Tuning an antibody Fv against an XRE family transcriptional regulator

This site asks a binder to cope with acidic and basic side chains lying close together, among exposed backbone groups and a few nonpolar surfaces. Covering a polar group costs it its water, so an interface generally has to offer something in return. The target is an XRE family transcriptional regulator from Eubacteriales.

Target sequence: MEPMYLSIQPVETGKRIKQLLSEQNYTIREVQGAFGFENPQAIYKWIAGKSLPSLDNFIILSRLLHTSIENILVIDGDIPRLWVSLNQWFNDIFSLLPYNRVIRK

Starting Fv: VH: EVQLVQSGAEVKKPGASVKVSCKASGYTFTNRSIHWVRQAPGQGLEWIGYILLIFGQATYARKFQGRVTMTADTSTSTVYMELSSLRSEDTAVYYCARLDASVDDGFVYWGQGTLVTVSS VL: DVQVTQSPSSLSASVGDRVTITCRSSQSLELDFGINFLSWYLHKPGKAPQLLIYEASKRASGVPDRFSGSGSGTDFTLTISSLQPEDFATYYCQQSFYSILTFGQGTKVEIK

In silico complex, binder last:
Amino acid sequence: MEPMYLSIQPVETGKRIKQLLSEQNYTIREVQGAFGFENPQAIYKWIAGKSLPSLDNFIILSRLLHTSIENILVIDGDIPRLWVSLNQWFNDIFSLLPYNRVIRK
Amino acid sequence: EVQLVQSGAEVKKPGASVKVSCKASGYTFTNRSIHWVRQAPGQGLEWIGYILLIFGQATYARKFQGRVTMTADTSTSTVYMELSSLRSEDTAVYYCARLDASVDDGFVYWGQGTLVTVSS
Amino acid sequence: DVQVTQSPSSLSASVGDRVTITCRSSQSLELDFGINFLSWYLHKPGKAPQLLIYEASKRASGVPDRFSGSGSGTDFTLTISSLQPEDFATYYCQQSFYSILTFGQGTKVEIK
Repeated sequence: MEPMYLSIQPVETGKRIKQLLSEQNYTIREVQGAFGFENPQAIYKWIAGKSLPSLDNFIILSRLLHTSIENILVIDGDIPRLWVSLNQWFNDIFSLLPYNRVIRK
Repeated sequence: EVQLVQSGAEVKKPGASVKVSCKASGYTFTNRSIHWVRQAPGQGLEWIGYILLIFGQATYARKFQGRVTMTADTSTSTVYMELSSLRSEDTAVYYCARLDASVDDGFVYWGQGTLVTVSS
Repeated sequence: DVQVTQSPSSLSASVGDRVTITCRSSQSLELDFGINFLSWYLHKPGKAPQLLIYEASKRASGVPDRFSGSGSGTDFTLTISSLQPEDFATYYCQQSFYSILTFGQGTKVEIK
């Protein structure tokens, strides 16, 4: 098995954060209030891709956005995405059997 | 369209409380904030505070800490601002206001204003 | 609390005049990326305030081109290039960088 190389794409993750906030109709002021931040600096850094939220802040974002942390991230070399799609097809095909297995290509 | 409709004018005596309502329509109420701003006669605009509806949390200007309470009723899409221990200097027009996501941090939508008069 | 102070407190002008109002903040309102959290409002008696300018220089929807904003950090300016009859009002700057928002004391623009 080759080693898995995955990395977070900060700029694209920032764009996704902004997109998800916009889909929920949040303003930056409302997000700032939700985090209890004195000013919006950190939020604008996240959106611009200049920094990533801390893990704790990703948890809070996941609650605000009603989604998982991984759905907020944009990951280079996103093998888990491909694996999840194959796993769904595999589960659909093998739903008639008592034993389900993940198939790798 | 977004609308903010406030309750009618009130006359109160010093020491009483007043509760002004702001009914929202034309948007999803529960994930927004409502701000309150007042103007006393011959004075400028004064920010009172806001309520963040997703958590039911309010933030108040230091001047109003301890005298103001903001609440929401999601079933009627209505925010309330209650100001207690009223004094004559609390005579003002009270506005509710809302941000718009397209502007990020400016009050685009305003209620019509509620005149509160505090007099003996 | 961050203080924002306007100058002048009032002015008299005629239709067609260029009007300039300044706003000074006690602390910087500038984000690292050059975004400035200062807004300008127009307010007439008996009406709700109207947003004119946000982020120091951006016109709100439906606001005429004669209104422009400039400045950064602590010093900001609202300019009305050619005053119209409907522009006689009180103008307010407002900072929104911090969690507690503050308005300037206002500038009344009166007919000469």

Every structure and effect here comes from computational prediction, not measurement. Numbering runs sequentially along each chain, without an antibody scheme.

Trial 1 combines heavy-chain Y50→L with light-chain D32→N and S96→R, and the binder is predicted to grip far worse. Beforehand, Y50 grazes target G33, D32 hydrogen bonds to target Q41, and the S96 backbone bonds to target R29. Arginine beside arginine may be unfavorable, but no reliable pose emerges to check that. The starting Fv remains the working design.

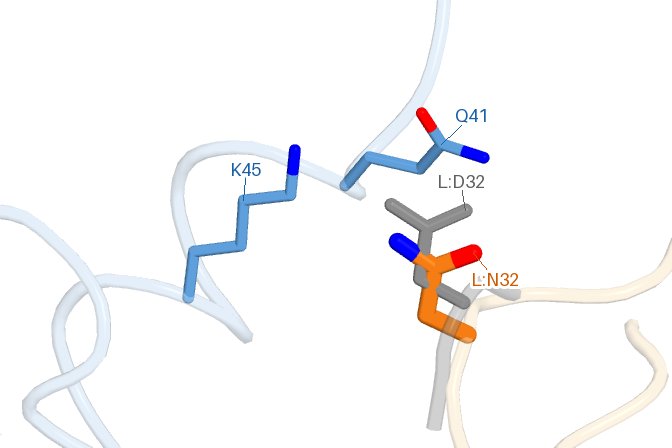
Light-chain D32→N near target Q41 and K45, with the old side chain gray, the new one orange and target residues blue. Throughout, dashed lines are the polar contacts of just the one model drawn; some don't hold up in repeat predictions, and the text doesn't count them.

In trial 2, the variant with heavy-chain R32→Q and S33→K plus light-chain L31→M is predicted to bind far less tightly. R32 and S33 originally hold target E30 by a salt bridge and hydrogen bonds, while L31 rests against target Q41 and Y44. The variant cannot be placed reliably, so its contacts are unknown.

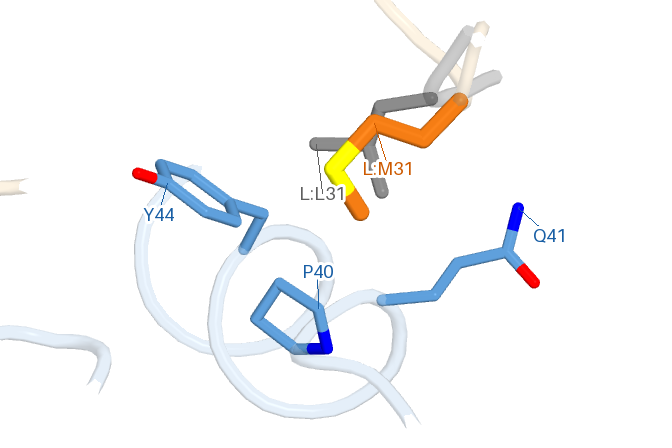
Light-chain L31→M near target P40, Q41 and Y44.

Trial 3 puts light-chain F37→W into the working design and hardly alters predicted binding. The larger CDR-L1 ring keeps target P40 and Y44, reaches I28 and hydrogen bonds to Y44. Light-chain D32 loses contacts with target Q41, perhaps cancelling the gain. Phenylalanine stays.

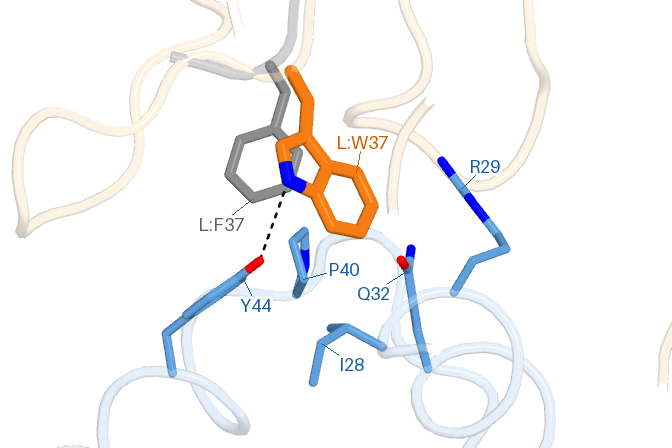
Light-chain F37→W near target I28, P40 and Y44.

For trial 4, my word for heavy-chain N31→Y and L52→Y with light-chain S99→D is, going by the prediction, worse. Position 31 leaves target Y26, and position 52 leaves target A34. D99 keeps only its backbone bond to target E38, where like charges may repel. No single swap can be blamed.

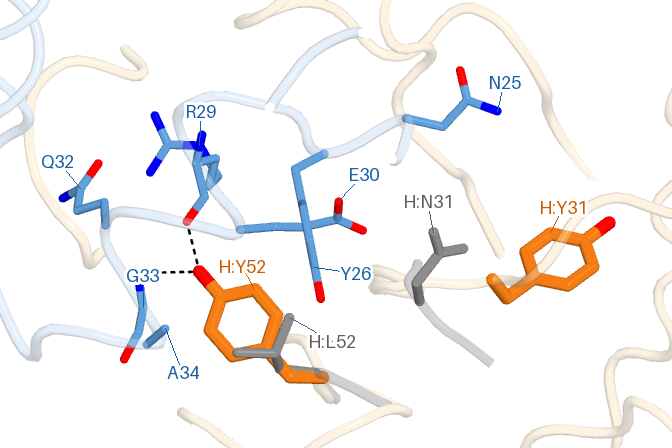
Heavy-chain L52→Y and N31→Y near target Y26, E30, G33 and A34.

In predicted binding, trial 5, heavy-chain I54→L with light-chain Y98→S and S99→G, is a step backward. L54 settles against target Y26, but the shortened CDR-L3 residues give up packing and a side-chain hydrogen bond at target E38. Their backbone bonds survive.

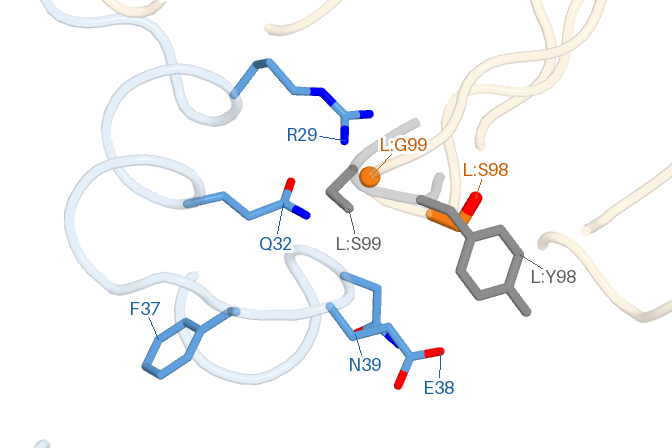
Light-chain S99→G and Y98→S near target R29, E38 and N39.

With heavy-chain A101→L and light-chain F37→V and Y98→M in trial 6, the modelled hold loosens. L101 gains packing along target N25, Y26 and T27, and M98 preserves the tyrosine's contacts. Valine, however, no longer reaches target P40 and Y44, a plausible source of the loss.

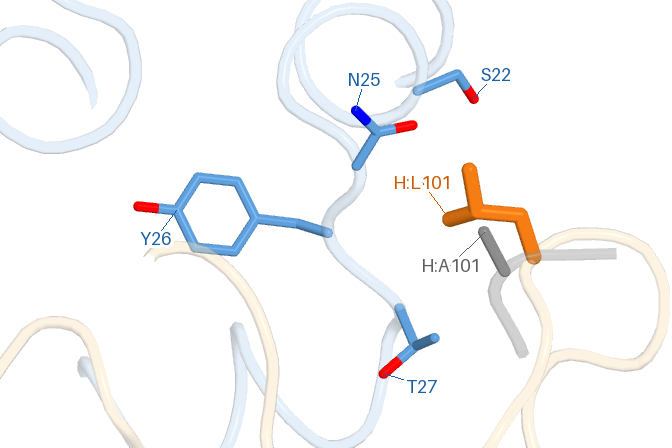
Heavy-chain A101→L near target N25, Y26 and T27.

With heavy-chain S33→R alone in trial 7, the binder is expected to grip far worse. Serine hydrogen bonds to target E30 through both backbone and side chain, whereas arginine yields no dependable pose. Together with the lysine in trial 2, this suggests that a long side chain does not fit here, even with a complementary charge.

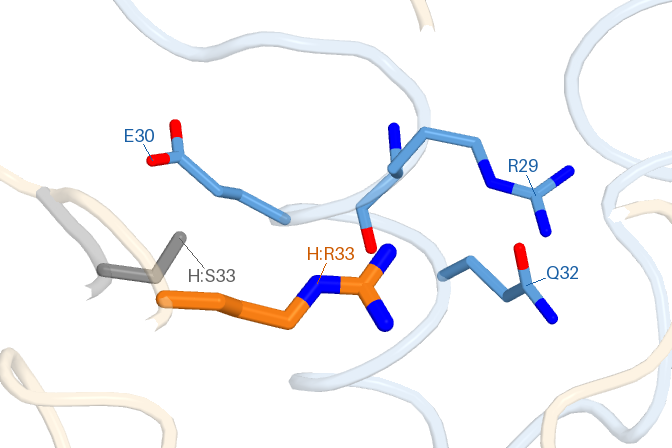
Heavy-chain S33→R near target R29, E30 and Q32.

The trial 8 variant, heavy-chain I54→L and L99→N with light-chain Y98→D, is computed to bind far less tightly. The swaps replace a leucine lying against target T27 and R29 and put an acid where tyrosine met target E38. Either could hurt, but the new pose is too uncertain to say.

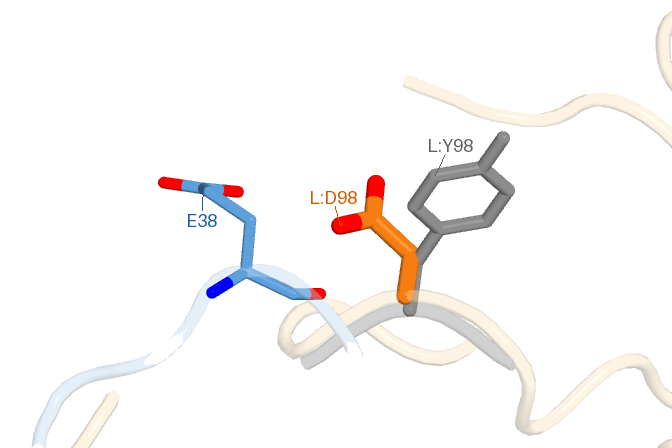
Light-chain Y98→D near target E38.

Swapped into the working design in trial 9, light-chain Y98→Q leaves predicted binding about the same and is not kept. The backbone bond to target R29 persists while packing against target E38 disappears, so the ring itself seems dispensable.

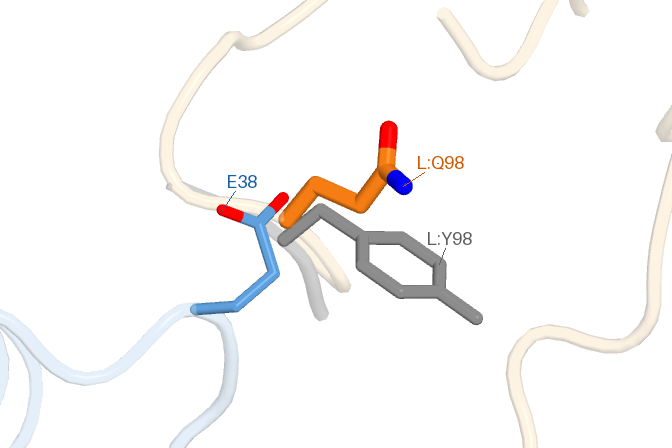
Light-chain Y98→Q near target E38.

Trial 10 brings heavy-chain N31→F and I54→L with light-chain S99→G, and the prediction in a word is neutral. F31 loses target Y26, L54 only brushes it, and glycine retains the backbone bond to target E38. None is kept. The overlap with trial 5 casts suspicion on light-chain Y98→S there, although heavy-chain N31→F complicates the comparison.

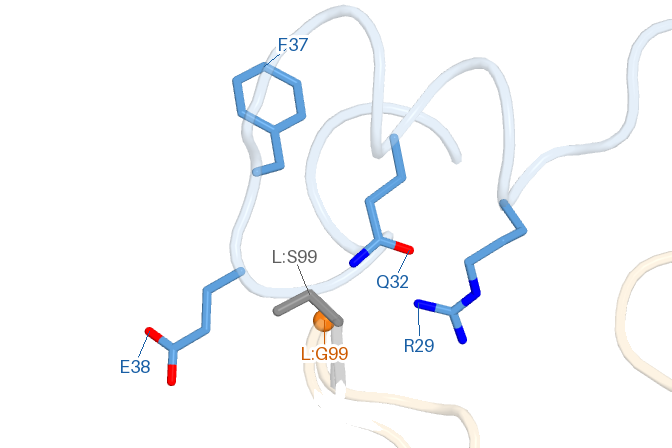
Light-chain S99→G near target F37 and E38.

For predicted binding, trial 11, heavy-chain L53→I and A101→T with light-chain L31→V, is an improvement. Neither new heavy-chain residue touches the target steadily, and valine covers target Q41 and Y44 as leucine did. Elsewhere, heavy-chain R32 gains a hydrogen bond to target N25, and light-chain F97 and Y98 meet target Q41 and N39, respectively. The benefit may be indirect, through how the loops sit. All three swaps carry forward.

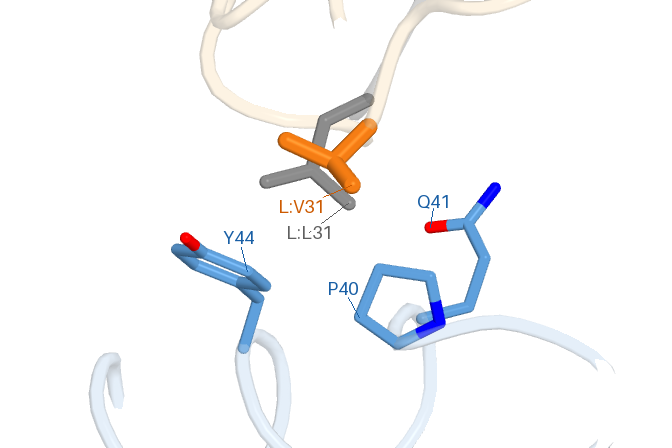
Light-chain L31→V near target P40, Q41 and Y44, with the old binder laid onto the new pose.

With heavy-chain R32→Y in trial 12, the predicted hold weakens. Arginine hydrogen bonds to the backbone and side chain of target N25 and leans on T27, while tyrosine merely skims target E30. The rigid ring probably cannot reproduce arginine's flexible reach and multiple donors.

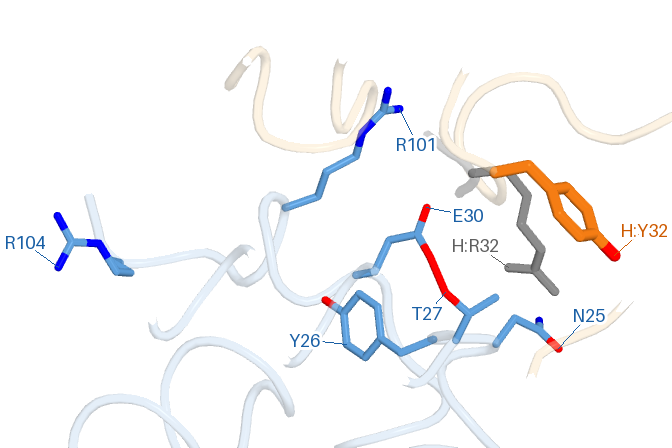
Heavy-chain R32→Y near target N25, T27 and E30.

With heavy-chain L99→E in trial 13, the binder is predicted to grip better. Leucine only lies against target R29, whereas glutamate keeps that contact and adds a salt bridge from CDR-H3. The charge pair apparently outweighs hydrogen bonds lost from heavy-chain R32 and S33. E99 joins the working design.

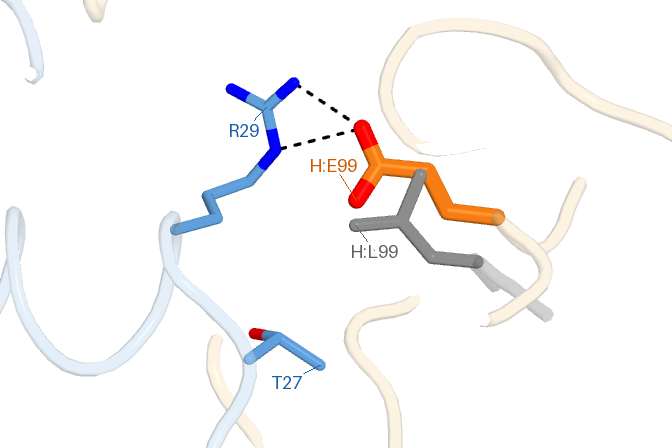
Heavy-chain L99→E near target T27 and R29.

In trial 14, the light-chain L101→Y variant is modelled as binding less tightly. Leucine scarcely reaches target R29, while tyrosine packs against it and hydrogen bonds to it. Meanwhile, heavy-chain L52, I54 and F55 lose contacts with target R29, E30 and Y26, respectively. The local gain may come at the expense of CDR-H2.

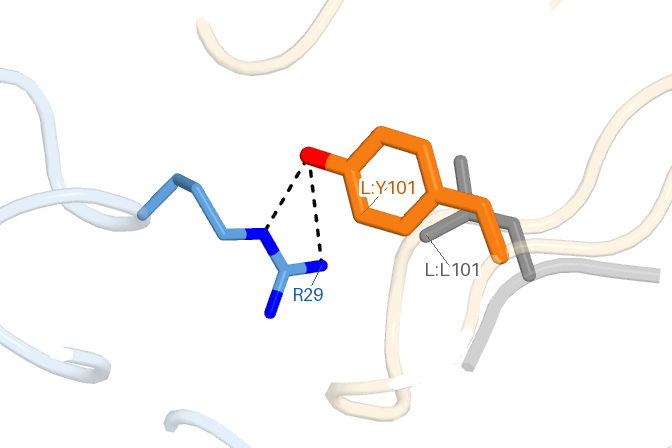
Light-chain L101→Y near target R29.

Introduced together in trial 15, heavy-chain I54→H, F55→P and Q57→W severely impair predicted binding. Positions 54 and 55 lose their combined coverage of target Y26, E30, A34 and L64. Tryptophan meets target A34 but forfeits glutamine's bond to the target G33 backbone. Lost packing is a likely cause, and proline may also distort the loop.

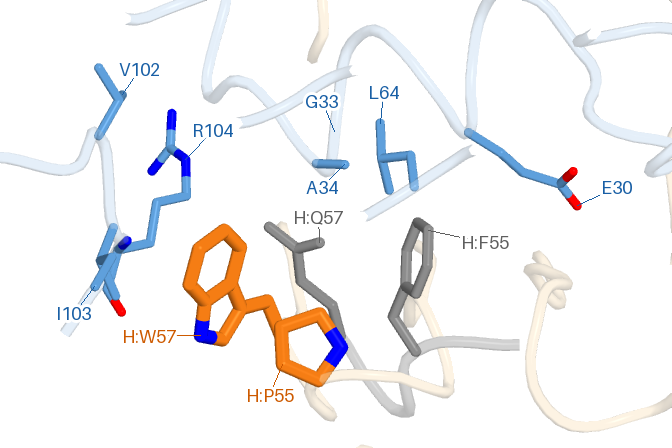
Heavy-chain Q57→W and F55→P near target E30, G33, A34 and L64.

Trial 16 is light-chain D32→Y, and I would sum up the prediction as neutral. Tyrosine trades a salt bridge to target K45 and a side-chain bond to Q41 for packing along target K45 and K50. The exchange looks even, and aspartate stays.

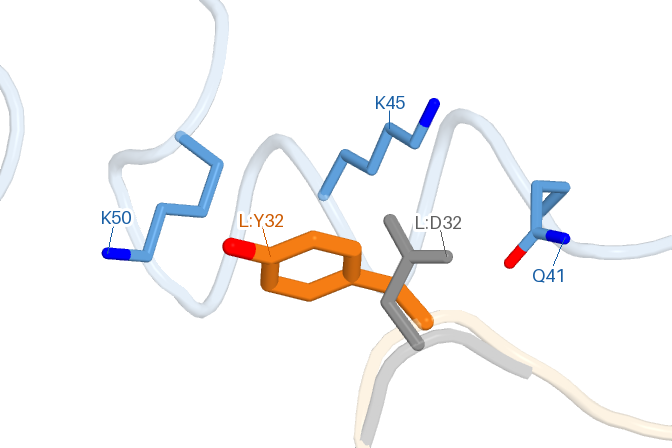
Light-chain D32→Y near target Q41, K45 and K50.

In computed binding, trial 17, heavy-chain N31→R with light-chain Y98→T and S99→N, improves on the working design. Where N31 made only glancing contact, arginine bonds to the backbones of target Q24 and N25, lies against Y26 and forms a salt bridge with E30. T98 makes a backbone bond to target R29, and N99 retains the one to target E38. Arginine is a tempting explanation, but it is not tested alone. All three carry forward.

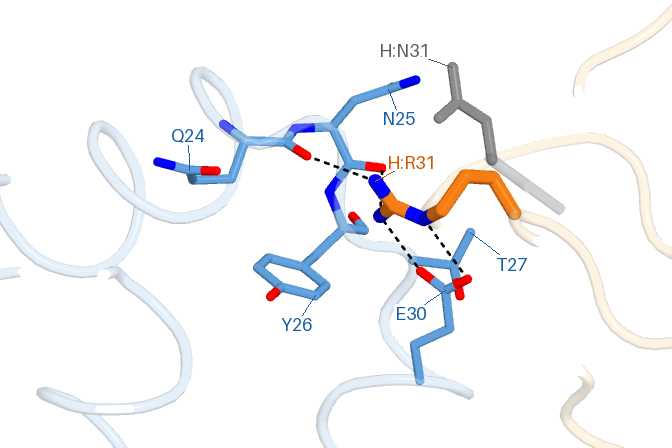
Heavy-chain N31→R near target Q24, N25, Y26 and E30.

With heavy-chain Q57→T and light-chain D32→W and N99→R in trial 18, the predicted hold loosens sharply. Threonine loses target G33, tryptophan gives up a salt bridge to target K50, and arginine keeps the backbone bond to target E38. CDR-H2 also sheds packing against target R29 and E30, so several losses may add up.

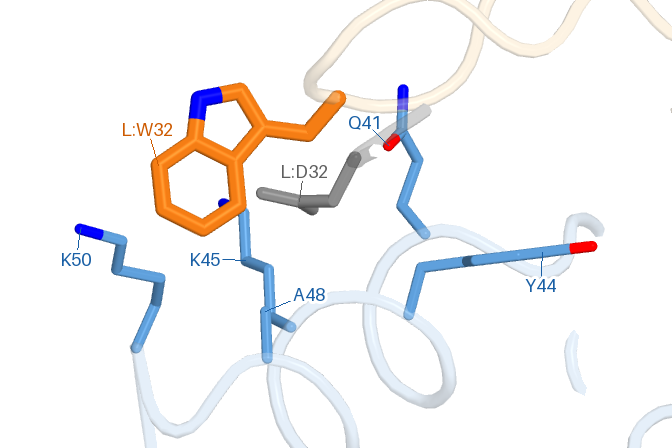
Light-chain D32→W near target Q41, K45 and K50.

The best design overall comes from trial 17 and is predicted to bind far better than the start, with a confidently modelled interface. It carries heavy-chain N31→R, L53→I, L99→E and A101→T, plus light-chain L31→V, Y98→T and S99→N.

Final Fv: VH: EVQLVQSGAEVKKPGASVKVSCKASGYTFTRRSIHWVRQAPGQGLEWIGYILIIFGQATYARKFQGRVTMTADTSTSTVYMELSSLRSEDTAVYYCAREDTSVDDGFVYWGQGTLVTVSS VL: DVQVTQSPSSLSASVGDRVTITCRSSQSLEVDFGINFLSWYLHKPGKAPQLLIYEASKRASGVPDRFSGSGSGTDFTLTISSLQPEDFATYYCQQSFTNILTFGQGTKVEIK

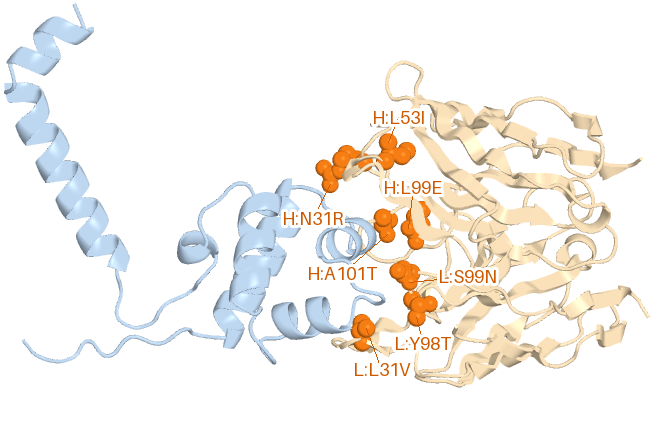
The whole final complex, with the target pale blue, the binder pale orange and side chains that differ from the start as orange spheres.

The predictions favor a binder that answers both neighboring charges, target R29 and E30. An acid at heavy-chain 99 is the one gain isolated by a single swap. Arginine at heavy-chain 31 appears to suit target E30 and the nearby backbone, and arginine beats tyrosine at heavy-chain 32. Around these, the favored design keeps nonpolar heavy-chain L52, I54 and F55, with Q57 bonding to the target G33 backbone.

On the light chain, the predictions favor keeping aromatic F33 and F37 against target Y44, with tryptophan tolerated at 37. Light-chain 96, 98 and 99 bond to target R29 and E38 through their backbones, and the latter two accept several uncharged side chains.

The predictions argue against long basic residues at heavy-chain 33 and tyrosine at light-chain 101. Less certainly, since these come from combined swaps, they also disfavor acids facing target E38, a small residue at light-chain 37 and changes that strip away the CDR-H2 contacts.